The starting design was a 90-residue minibinder that sat on its target, a toxin, with its second strand paired against a target strand and its helices resting alongside.

Target sequence: MGSFEQMLIDNDDVKIKETNILPYELSGLTLDKMILLNTNNKHVHKLEVLAEELAHRKITYGDIRDQSKILNRKFELKARRLGCEMVITLDGIIDAFHEGICNLHEMACYFEVSNNYVLKAIEHYKMKYGLDVYYKGYVIKFEPLQVYEHHNWE

Starting design: SLEDMLLFKLRELRSMIRIVKNAREVVRKKLSRKGPVPPPVNLHVQDINGPVNVRLRTKGPYTYREIYGILDRLIENIKEEVEIVEEALQ

Modelled complex:
């Protein structure tokens, strides 16, 4: 049993993750309740980083295997630009419609993003829903971006 | 569920990038200080959820300007991970 592994066992209340997000110059990073270890570290360096940090931290959550699963998922997942949905929401598009916003530049100003970011969001929605989507009593069209209140047709 | 795991991971990454951005701002205010800083670099960071002690275990002594660049690259790497997780949630 290696000293690193024994230290993990003895301190299972510390949230410890190995990760490849750390730049080369960082062997470790401690944030609040988490210790991040660079995957590029040799075993000796991992032990040193871990031992020093355990004096300061408690772990409330964490499994080193969780980071590995996310890494694997990263190559399997080719989904659309999901982040755009969290900024340029369907609710927000409806709200912009009610404010009379009618062009790309106004939309970008409304959401406080670049014109290109708005275009990426629209392309993402087209890939997800096709040319339109029904949402909360509205029809939102994506080519071009238009919003119509759904009526029994006029 | 997979969706719950990804949402939890996304929340974690967003908290991390917020704290690291605040740490970068602390370092930005120290750019005029001379000489390299030996590891570890301890930063007292204000966060929305209270003060956080951020400890950087650098591989060598670095100037604050070099540390700023290291944090910049860390932020970009976290952003890339956020994009991957957000894409997966579709």
């Amino acid at each position: 049993m290696g000293s690193f592994e024994q230290m993990l066992i003895d301190n299972d209340d510390v949230k410890i993750k190995e990760t490849n997000i750390l730049p080369y110059e960082l062997s470790g990073l401690t944030l609040d309740k988490m210790i991040l270890l660079n995957t590029n570290n040799k075993h000796v360096h991992k032990l040193e980083v871990l031992a020093e940090e355990l004096a300061h931290r408690k772990i409330t959550y964490g499994d080193i295997r969780d980071q590995s699963k996310i890494l694997n998922r990263k190559f399997e997942l080719k989904a659309r630009r999901l982040g755009c949905e969290m900024v340029i929401t369907l609710d927000g598009i409806i709200d912009a419609f009610h404010e009379g916003i009618c062009n790309l530049h106004e939309m970008a100003c409304y959401f406080e993003v670049s014109n290109n970011y708005v275009l990426k969001a629209i392309e993402h929605y087209k890939m997800k829903y096709g040319l339109d989507v029904y949402y909360k009593g509205y029809v939102i069209k994506f080519e071009p971006l238009q919003v119509y209140e759904h009526h029994n047709w006029e | 569920s997979l969706e719950d795991m990804l949402l939890f991971k996304l929340r974690e990454l967003r908290s991390m990038i917020r704290i690291v951005k605040n740490a970068r701002e602390v370092v930005r205010k120290k750019l005029s200080r001379k000489g390299p800083v030996p590891p570890p670099v301890n930063l007292h960071v204000q966060d929305i959820n209270g003060p956080v002690n951020v400890r950087l275990r650098t591989k060598g002594p670095y100037t604050y300007r070099e540390i700023y660049g290291i944090l910049d690259r860390l932020i970009e790497n976290i952003k890339e991970e956020v994009e991957i997780v957000e894409e997966a949630l579709q």

Structures and outcomes here are all computed, and no affinity was measured. The binder's Arg55 and Arg57 hydrogen-bonded to the target strand through their backbones, while their side chains reached target Glu53 and Glu52. Its first helix lay against target Leu31 and Leu36, and its second against the loop from target Ile21 to Leu26. Each variant was built on the working design, the best so far, and its changes were dropped unless noted.

The first variant combined R55Y, L74W and Q90Y. Arg55 had contacted target Thr30, Glu53 and His56, Leu74 had covered target Ile21, Leu22 and Pro23, and Gln90 had no stable contact. Bearing these substitutions, the binder was predicted to bind far less strongly. It could not be placed reliably, perhaps because bulky rings replaced interface residues and removed a salt bridge.

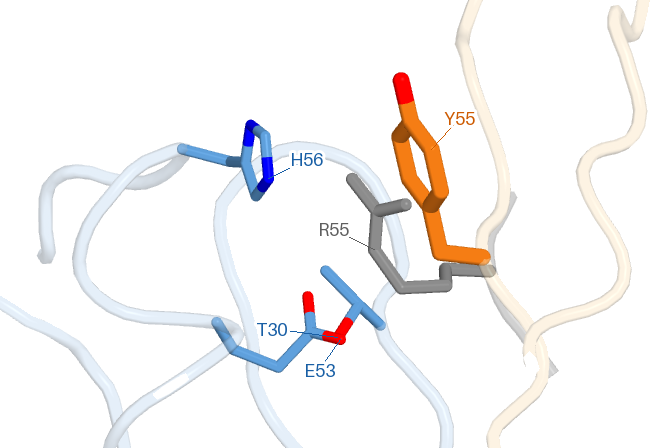
R55Y overlaid on the earlier pose near target Thr30, Glu53 and His56, with the old side chain gray, the new one orange and the target blue. Only one of the repeated predictions is pictured each time, with dashes for its possible hydrogen bonds; the discussion ignores those that don't recur across predictions.

Next came F8I and L89Y. Phe8 had only grazed target Lys15, and Leu89 was off the interface. The computed outcome was roughly flat for binding. Neither replacement engaged the target, so there was probably little to gain or lose.

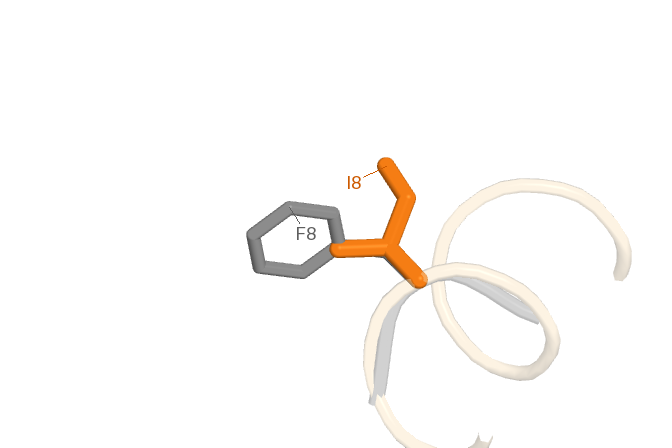
F8I, with no target residue near enough to draw.

V54S and L56R altered the pairing strand, where Val54 had leaned on target Leu31 and Leu56 had brushed target Leu26, Gly28 and Leu29. According to the prediction, this variant bound worse than the working design. The pose changed and neither new residue held a contact, suggesting that polar side chains suit this greasy face poorly.

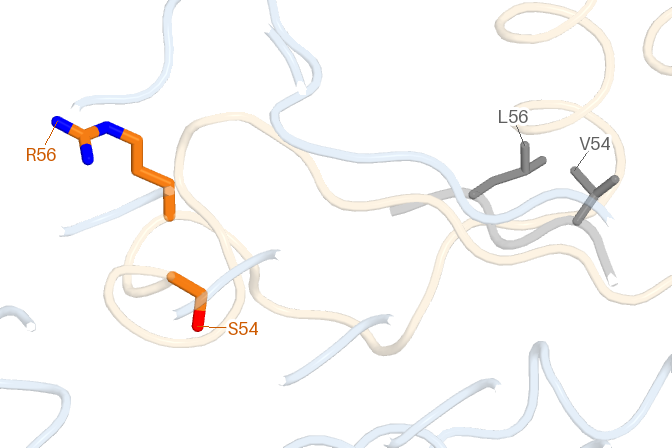
V54S and L56R, without any target residue in drawing range.

R14W changed a noncontacting residue, while I70R replaced an isoleucine lying against target Pro23, Glu25 and Leu26. With these, the binder likely ranked alongside the working design. The pose shifted, and Arg70 formed a salt bridge with target Glu25 but left Pro23 and Leu26, plausibly an even trade.

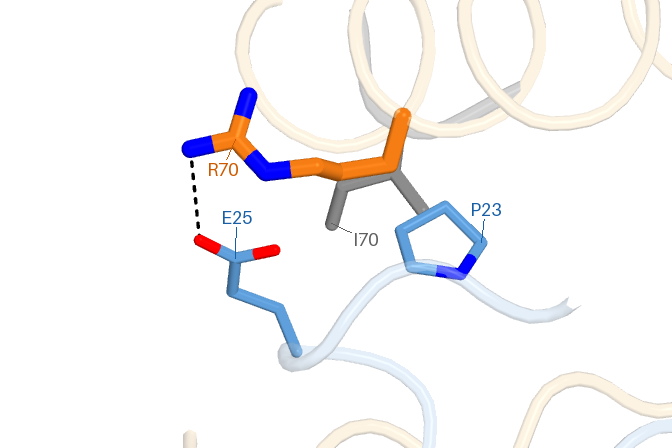
I70R beside target Pro23 and Glu25.

K9R and V26K followed. Lys9 had sat near the like-charged target Lys17, and Val26 was away from the target. Predicted binding strength was about unchanged. Arg9 preserved the same charge pairing, and Lys26 found no partner.

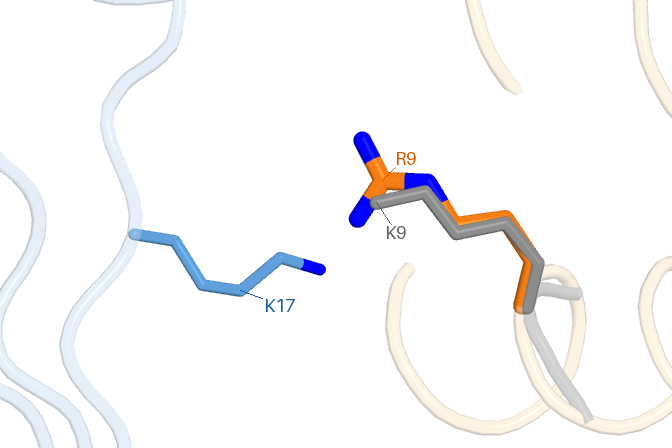
K9R next to target Lys17.

Another variant carried L6F, K9I and G60R, at positions whose only notable interaction was that of Lys9 with target Lys17. Computed against the working design, it came out level. Ile9 removed the like-charge pairing and none of the new residues made contact, so that repulsion probably mattered little.

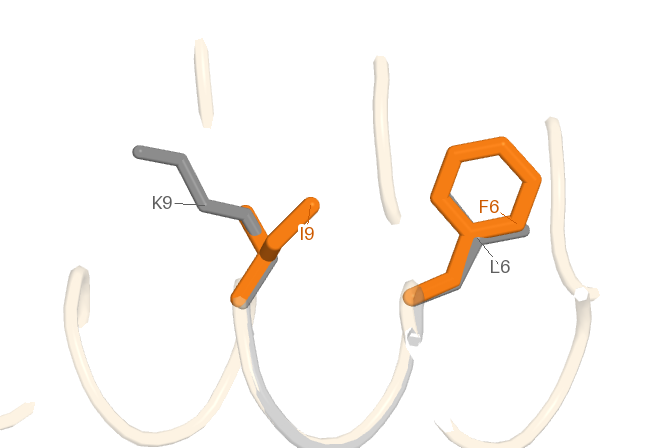
K9I and L6F, with no target residue close enough to show.

L10V, N53K and R55Q came together. Leu10 had been uninvolved, Asn53 had skimmed target Thr30 and Asp32, and Arg55 had its salt bridge to target Glu53. The prediction had this variant binding worse. Lys53 gained a backbone bond to target Asp32 and contact with target Tyr61, but Gln55 kept only the backbone bond to target Thr30. The missing positive charge at 55 may have outweighed those gains.

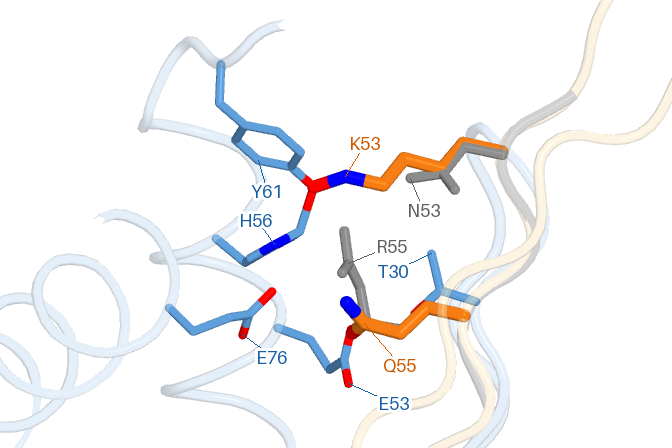
R55Q and N53K among target Thr30, Glu53, His56, Tyr61 and Glu76.

M16L and E86L replaced a methionine touching target Leu31 and Leu36 and a glutamate outside the interface. The binder was expected to rank about level with the working design. Leu16 held only target Leu36 and Leu86 touched nothing, so a shorter hydrophobic residue at 16 seemed tolerable.

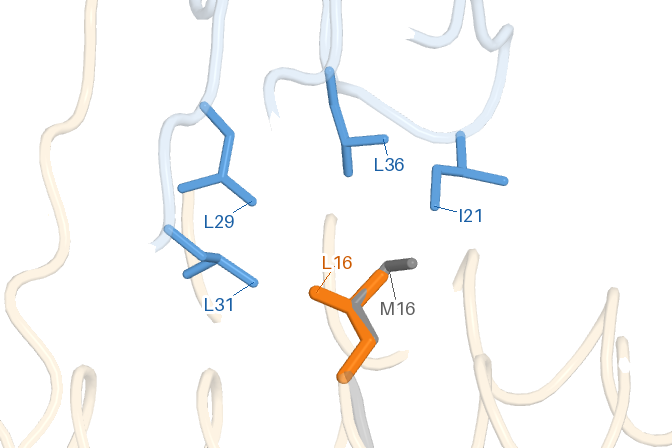
M16L near target Ile21, Leu29, Leu31 and Leu36.

Then came H44F and R57H. His44 had no stable contact, whereas Arg57 had bonded to the backbone of target Ser27 and Gly28, touched Val49 and formed a salt bridge with Glu52. Bearing these changes, the binder was predicted to bind more strongly, and it became the working design. Phe44 settled against target Gln67, Ile70 and Leu71. His57 kept the strand pairing and exchanged the salt bridge for a hydrogen bond to target Glu53, while the binder's Pro39 backbone reached target Arg80. Covering a new hydrophobic patch is an appealing explanation, but the changes were not tested apart.

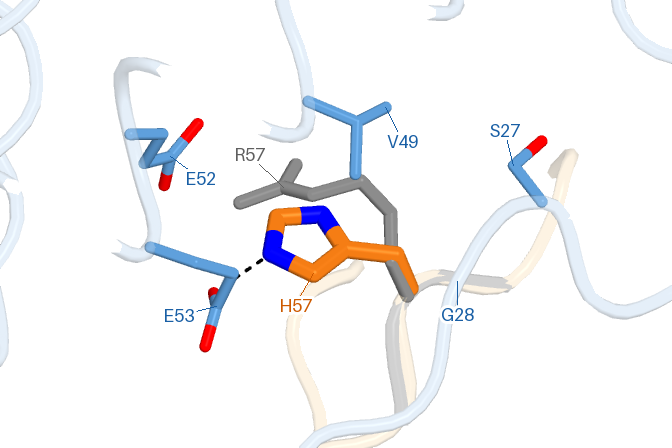
R57H with target Ser27, Gly28, Val49, Glu52 and Glu53.

M16Y, N42Y and T58V were tried on that background. Met16 had touched target Leu31 and Leu36, Asn42 had met target Leu71, and Thr58 had grazed target Glu25 and Leu26. The computed outcome was negative for binding. Tyr16 and Val58 kept the old contacts, but Tyr42 hydrogen-bonded to target His56 instead, and the binder's Phe44 lost target Ile70 and Leu71. Disturbing that patch may have been the cost.

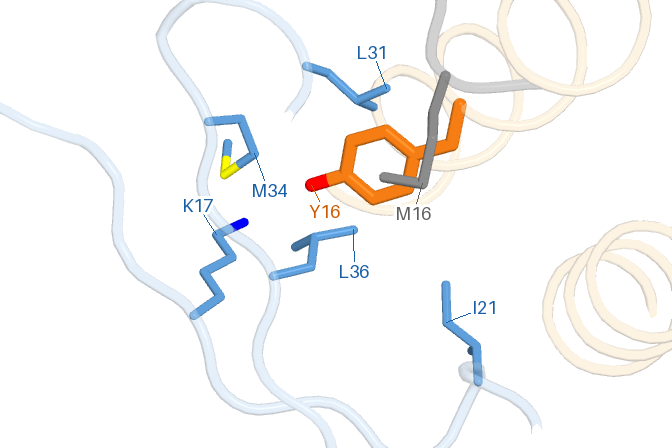
M16Y amid target Lys17, Ile21, Leu31, Met34 and Leu36.

K9R returned with L74V. Lys9 now had no lasting contact, and Leu74 still covered target Ile21, Leu22 and Pro23. According to the prediction, the variant bound worse. Arg9 approached target Lys17, Val74 reached only target Pro23, and Phe44 again slipped off target Ile70 and Leu71. Since K9R had seemed harmless earlier, valine's short reach is the likelier cause.

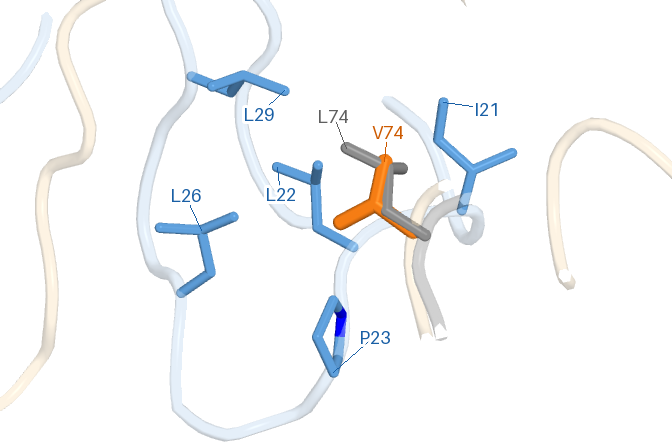
L74V facing target Ile21, Leu22, Pro23, Leu26 and Leu29.

In the variant with L56M, D72S and I78L, Leu56 had rested on target Leu26, Asp72 had no partner, and Ile78 had just reached target Ile21. The binder likely ranked below the working design. Met56 retained target Leu26 and Leu78 engaged target Ile21, so the local contacts do not explain the drop, although the more distant Phe44 lost target Ile70 and Leu71.

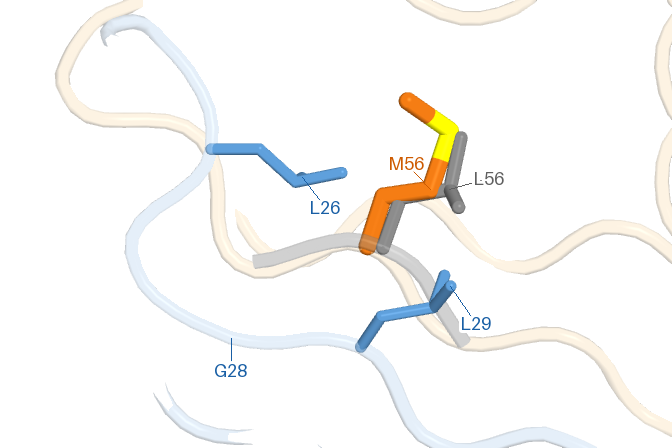
L56M by target Leu26, Gly28 and Leu29.

P51I, N53R and R55Q all fell on the pairing strand. Pro51 and Asn53 had touched target Ile64, and Arg55 by now bridged target Glu53 and Glu76 and hydrogen-bonded to His56. Predicted binding was far weaker. The pose moved, Ile51 and Arg53 left target Ile64, and Gln55 retained just its backbone bond. Losing hydrophobic and charged contacts together probably explains the size of the fall.

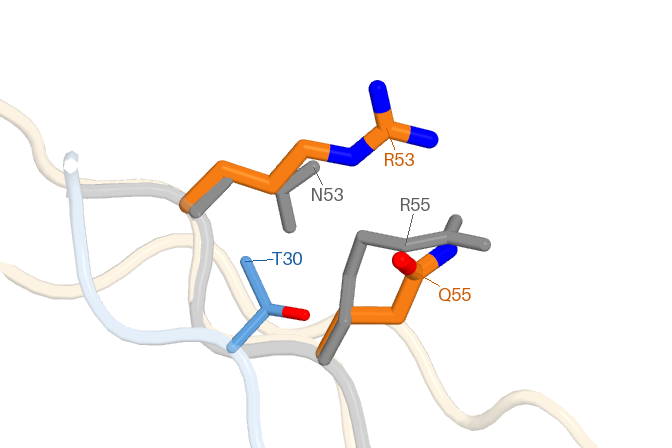
R55Q and N53R near target Thr30.

R55W, L56F and I70R replaced that same arginine, the leucine on target Leu26, and the isoleucine on target Pro23, Glu25 and Leu26. The computed outcome was strongly negative, with no dependable pose to inspect. I70R had been tolerated before, which casts suspicion on the large rings in the strand.

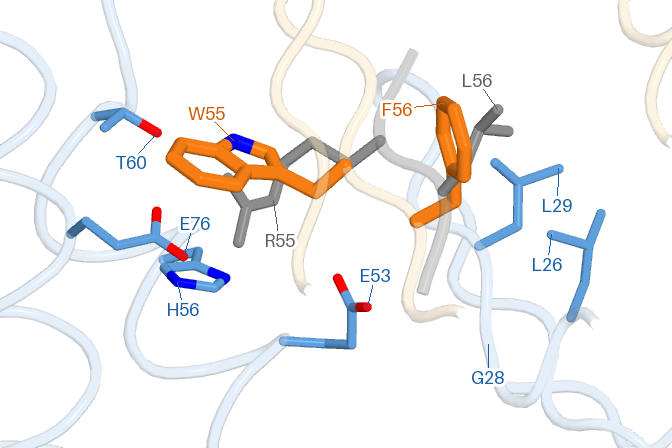
R55W and L56F among target Leu26, Leu29, Glu53, His56 and Glu76.

M16F, N53L and L74Q came next. Met16 had contacted target Leu31 and Leu36, Asn53 target Ile64, and Leu74 target Ile21, Leu22 and Pro23. This variant was predicted to bind better and became the working design. Phe16 extended across target Ile21, Leu29, Leu31 and Leu36, and Leu53 touched target Ile64 and Ile70. Gln74 stayed against target Leu22 and Pro23 while hydrogen-bonding to the backbone of Ile21. Fuller hydrophobic coverage and an amide matched to the loop's backbone could each have helped, and their shares are unknown.

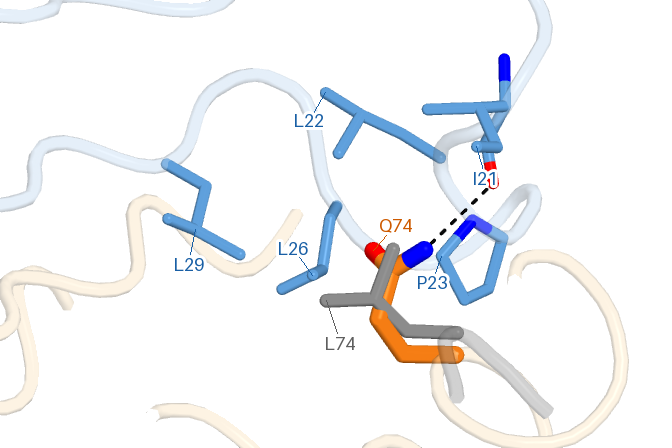
L74Q beside target Ile21, Leu22, Pro23, Leu26 and Leu29.

E12M and R55I changed a glutamate that no longer held the target and the arginine between target Glu53, His56 and Glu76. With these, the binder likely ranked far below the working design. Met12 touched nothing, Ile55 contacted only target Thr30, and Phe44 lost target Ile70 and Leu71. With position 12 idle before and after, this points most directly to the arginine's side chain, since the backbone bond survived.

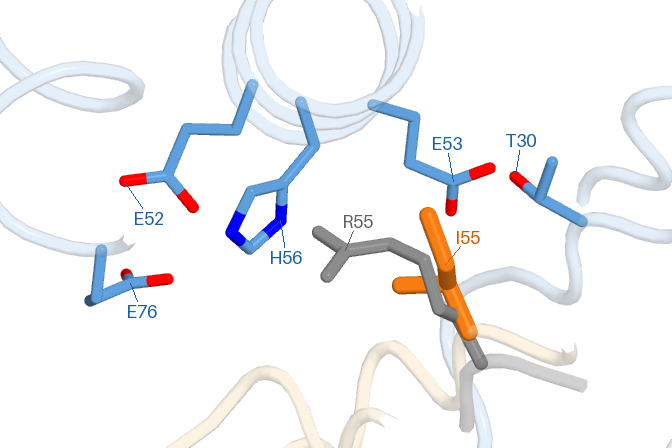
R55I with target Thr30, Glu52, Glu53, His56 and Glu76.

F44V, L53E and H57R replaced the phenylalanine on target Gln67, Ile70 and Leu71, the leucine on target Ile64 and Ile70, and the histidine bonded to target Glu53. The binder was predicted to bind less strongly. Val44 lost target Ile70 but reached Ile64, the binder's Glu53 hydrogen-bonded to target His56, and Arg57 formed salt bridges with target Glu52 and Glu53. Those polar gains apparently did not offset a smaller side chain at 44 and a charge against the isoleucines.

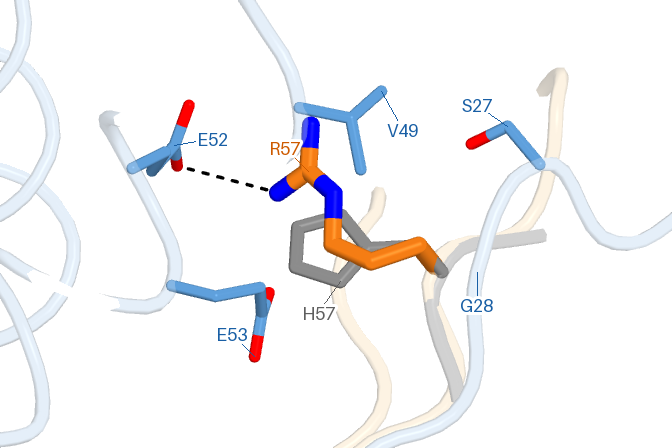
H57R near target Ser27, Gly28, Val49, Glu52 and Glu53.

F44W and Q74L replaced that phenylalanine again, along with the glutamine bonded to the backbone of target Ile21. The computed outcome was strongly negative for binding. Trp44 touched target Ile64 and Gln67 but left Ile70 and Leu71, and Leu74 recovered its old contacts without the hydrogen bond. Leucine had served at 74 in earlier working designs, so an oversized ring at 44 probably contributed, though neither change was isolated.

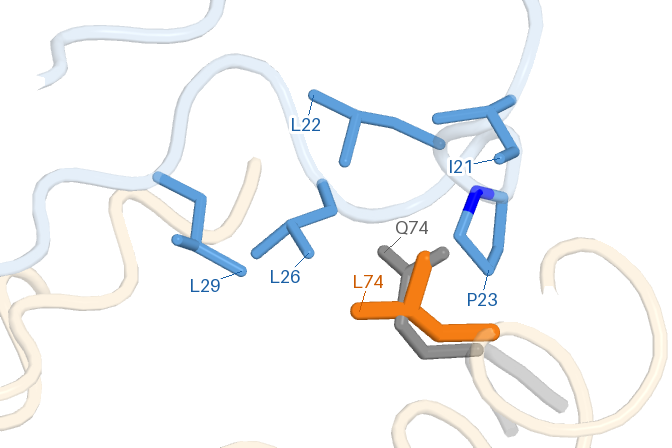
Q74L alongside target Ile21, Leu22, Pro23, Leu26 and Leu29.

The best design overall therefore carried M16F, H44F, N53L, R57H and L74Q. It was predicted to bind far better than the start, with a confidently modelled interface.

Final design: SLEDMLLFKLRELRSFIRIVKNAREVVRKKLSRKGPVPPPVNLFVQDINGPVLVRLHTKGPYTYREIYGILDRQIENIKEEVEIVEEALQ

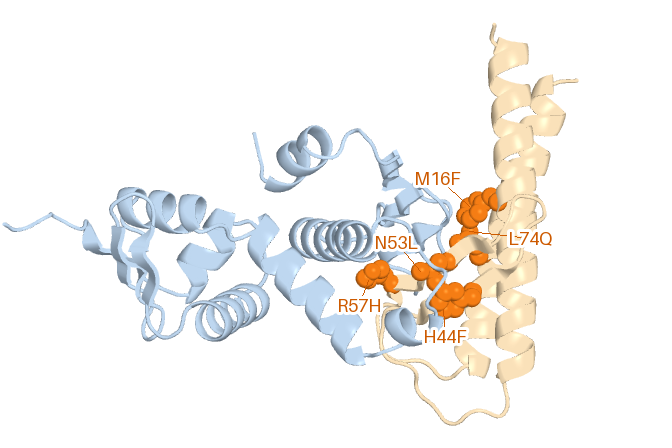
The final complex, with the target pale blue, the binder pale orange and the side chains changed from the start as orange spheres.

For this target, the predictions favor a binder strand paired with target Ser27, Gly28 and Thr30, carrying Arg55 toward target Glu53, His56 and Glu76. Every variant that replaced this arginine fared worse, though always with other changes present. Histidine suited binder position 57 without needing a salt bridge.

Around that strand, they favor well-fitted hydrophobic side chains: Phe16 on the patch around target Leu31, Leu56 against target Leu26 and Leu29, and Phe44 with Leu53 on the patch formed by target Ile64, Ile70 and Leu71. Along the target's Ile21 loop, they favor the binder's Gln74 and Asn77 bonding to the backbone, with its Lys59 and Arg73 engaging target Glu25.

The predictions argue against polar residues on the strand's greasy face at 54 and 56, a charge at 53, and valine or tryptophan at 44 or 74, bearing in mind that these were all tried in combinations. Changes away from the interface offered no evident predicted gain.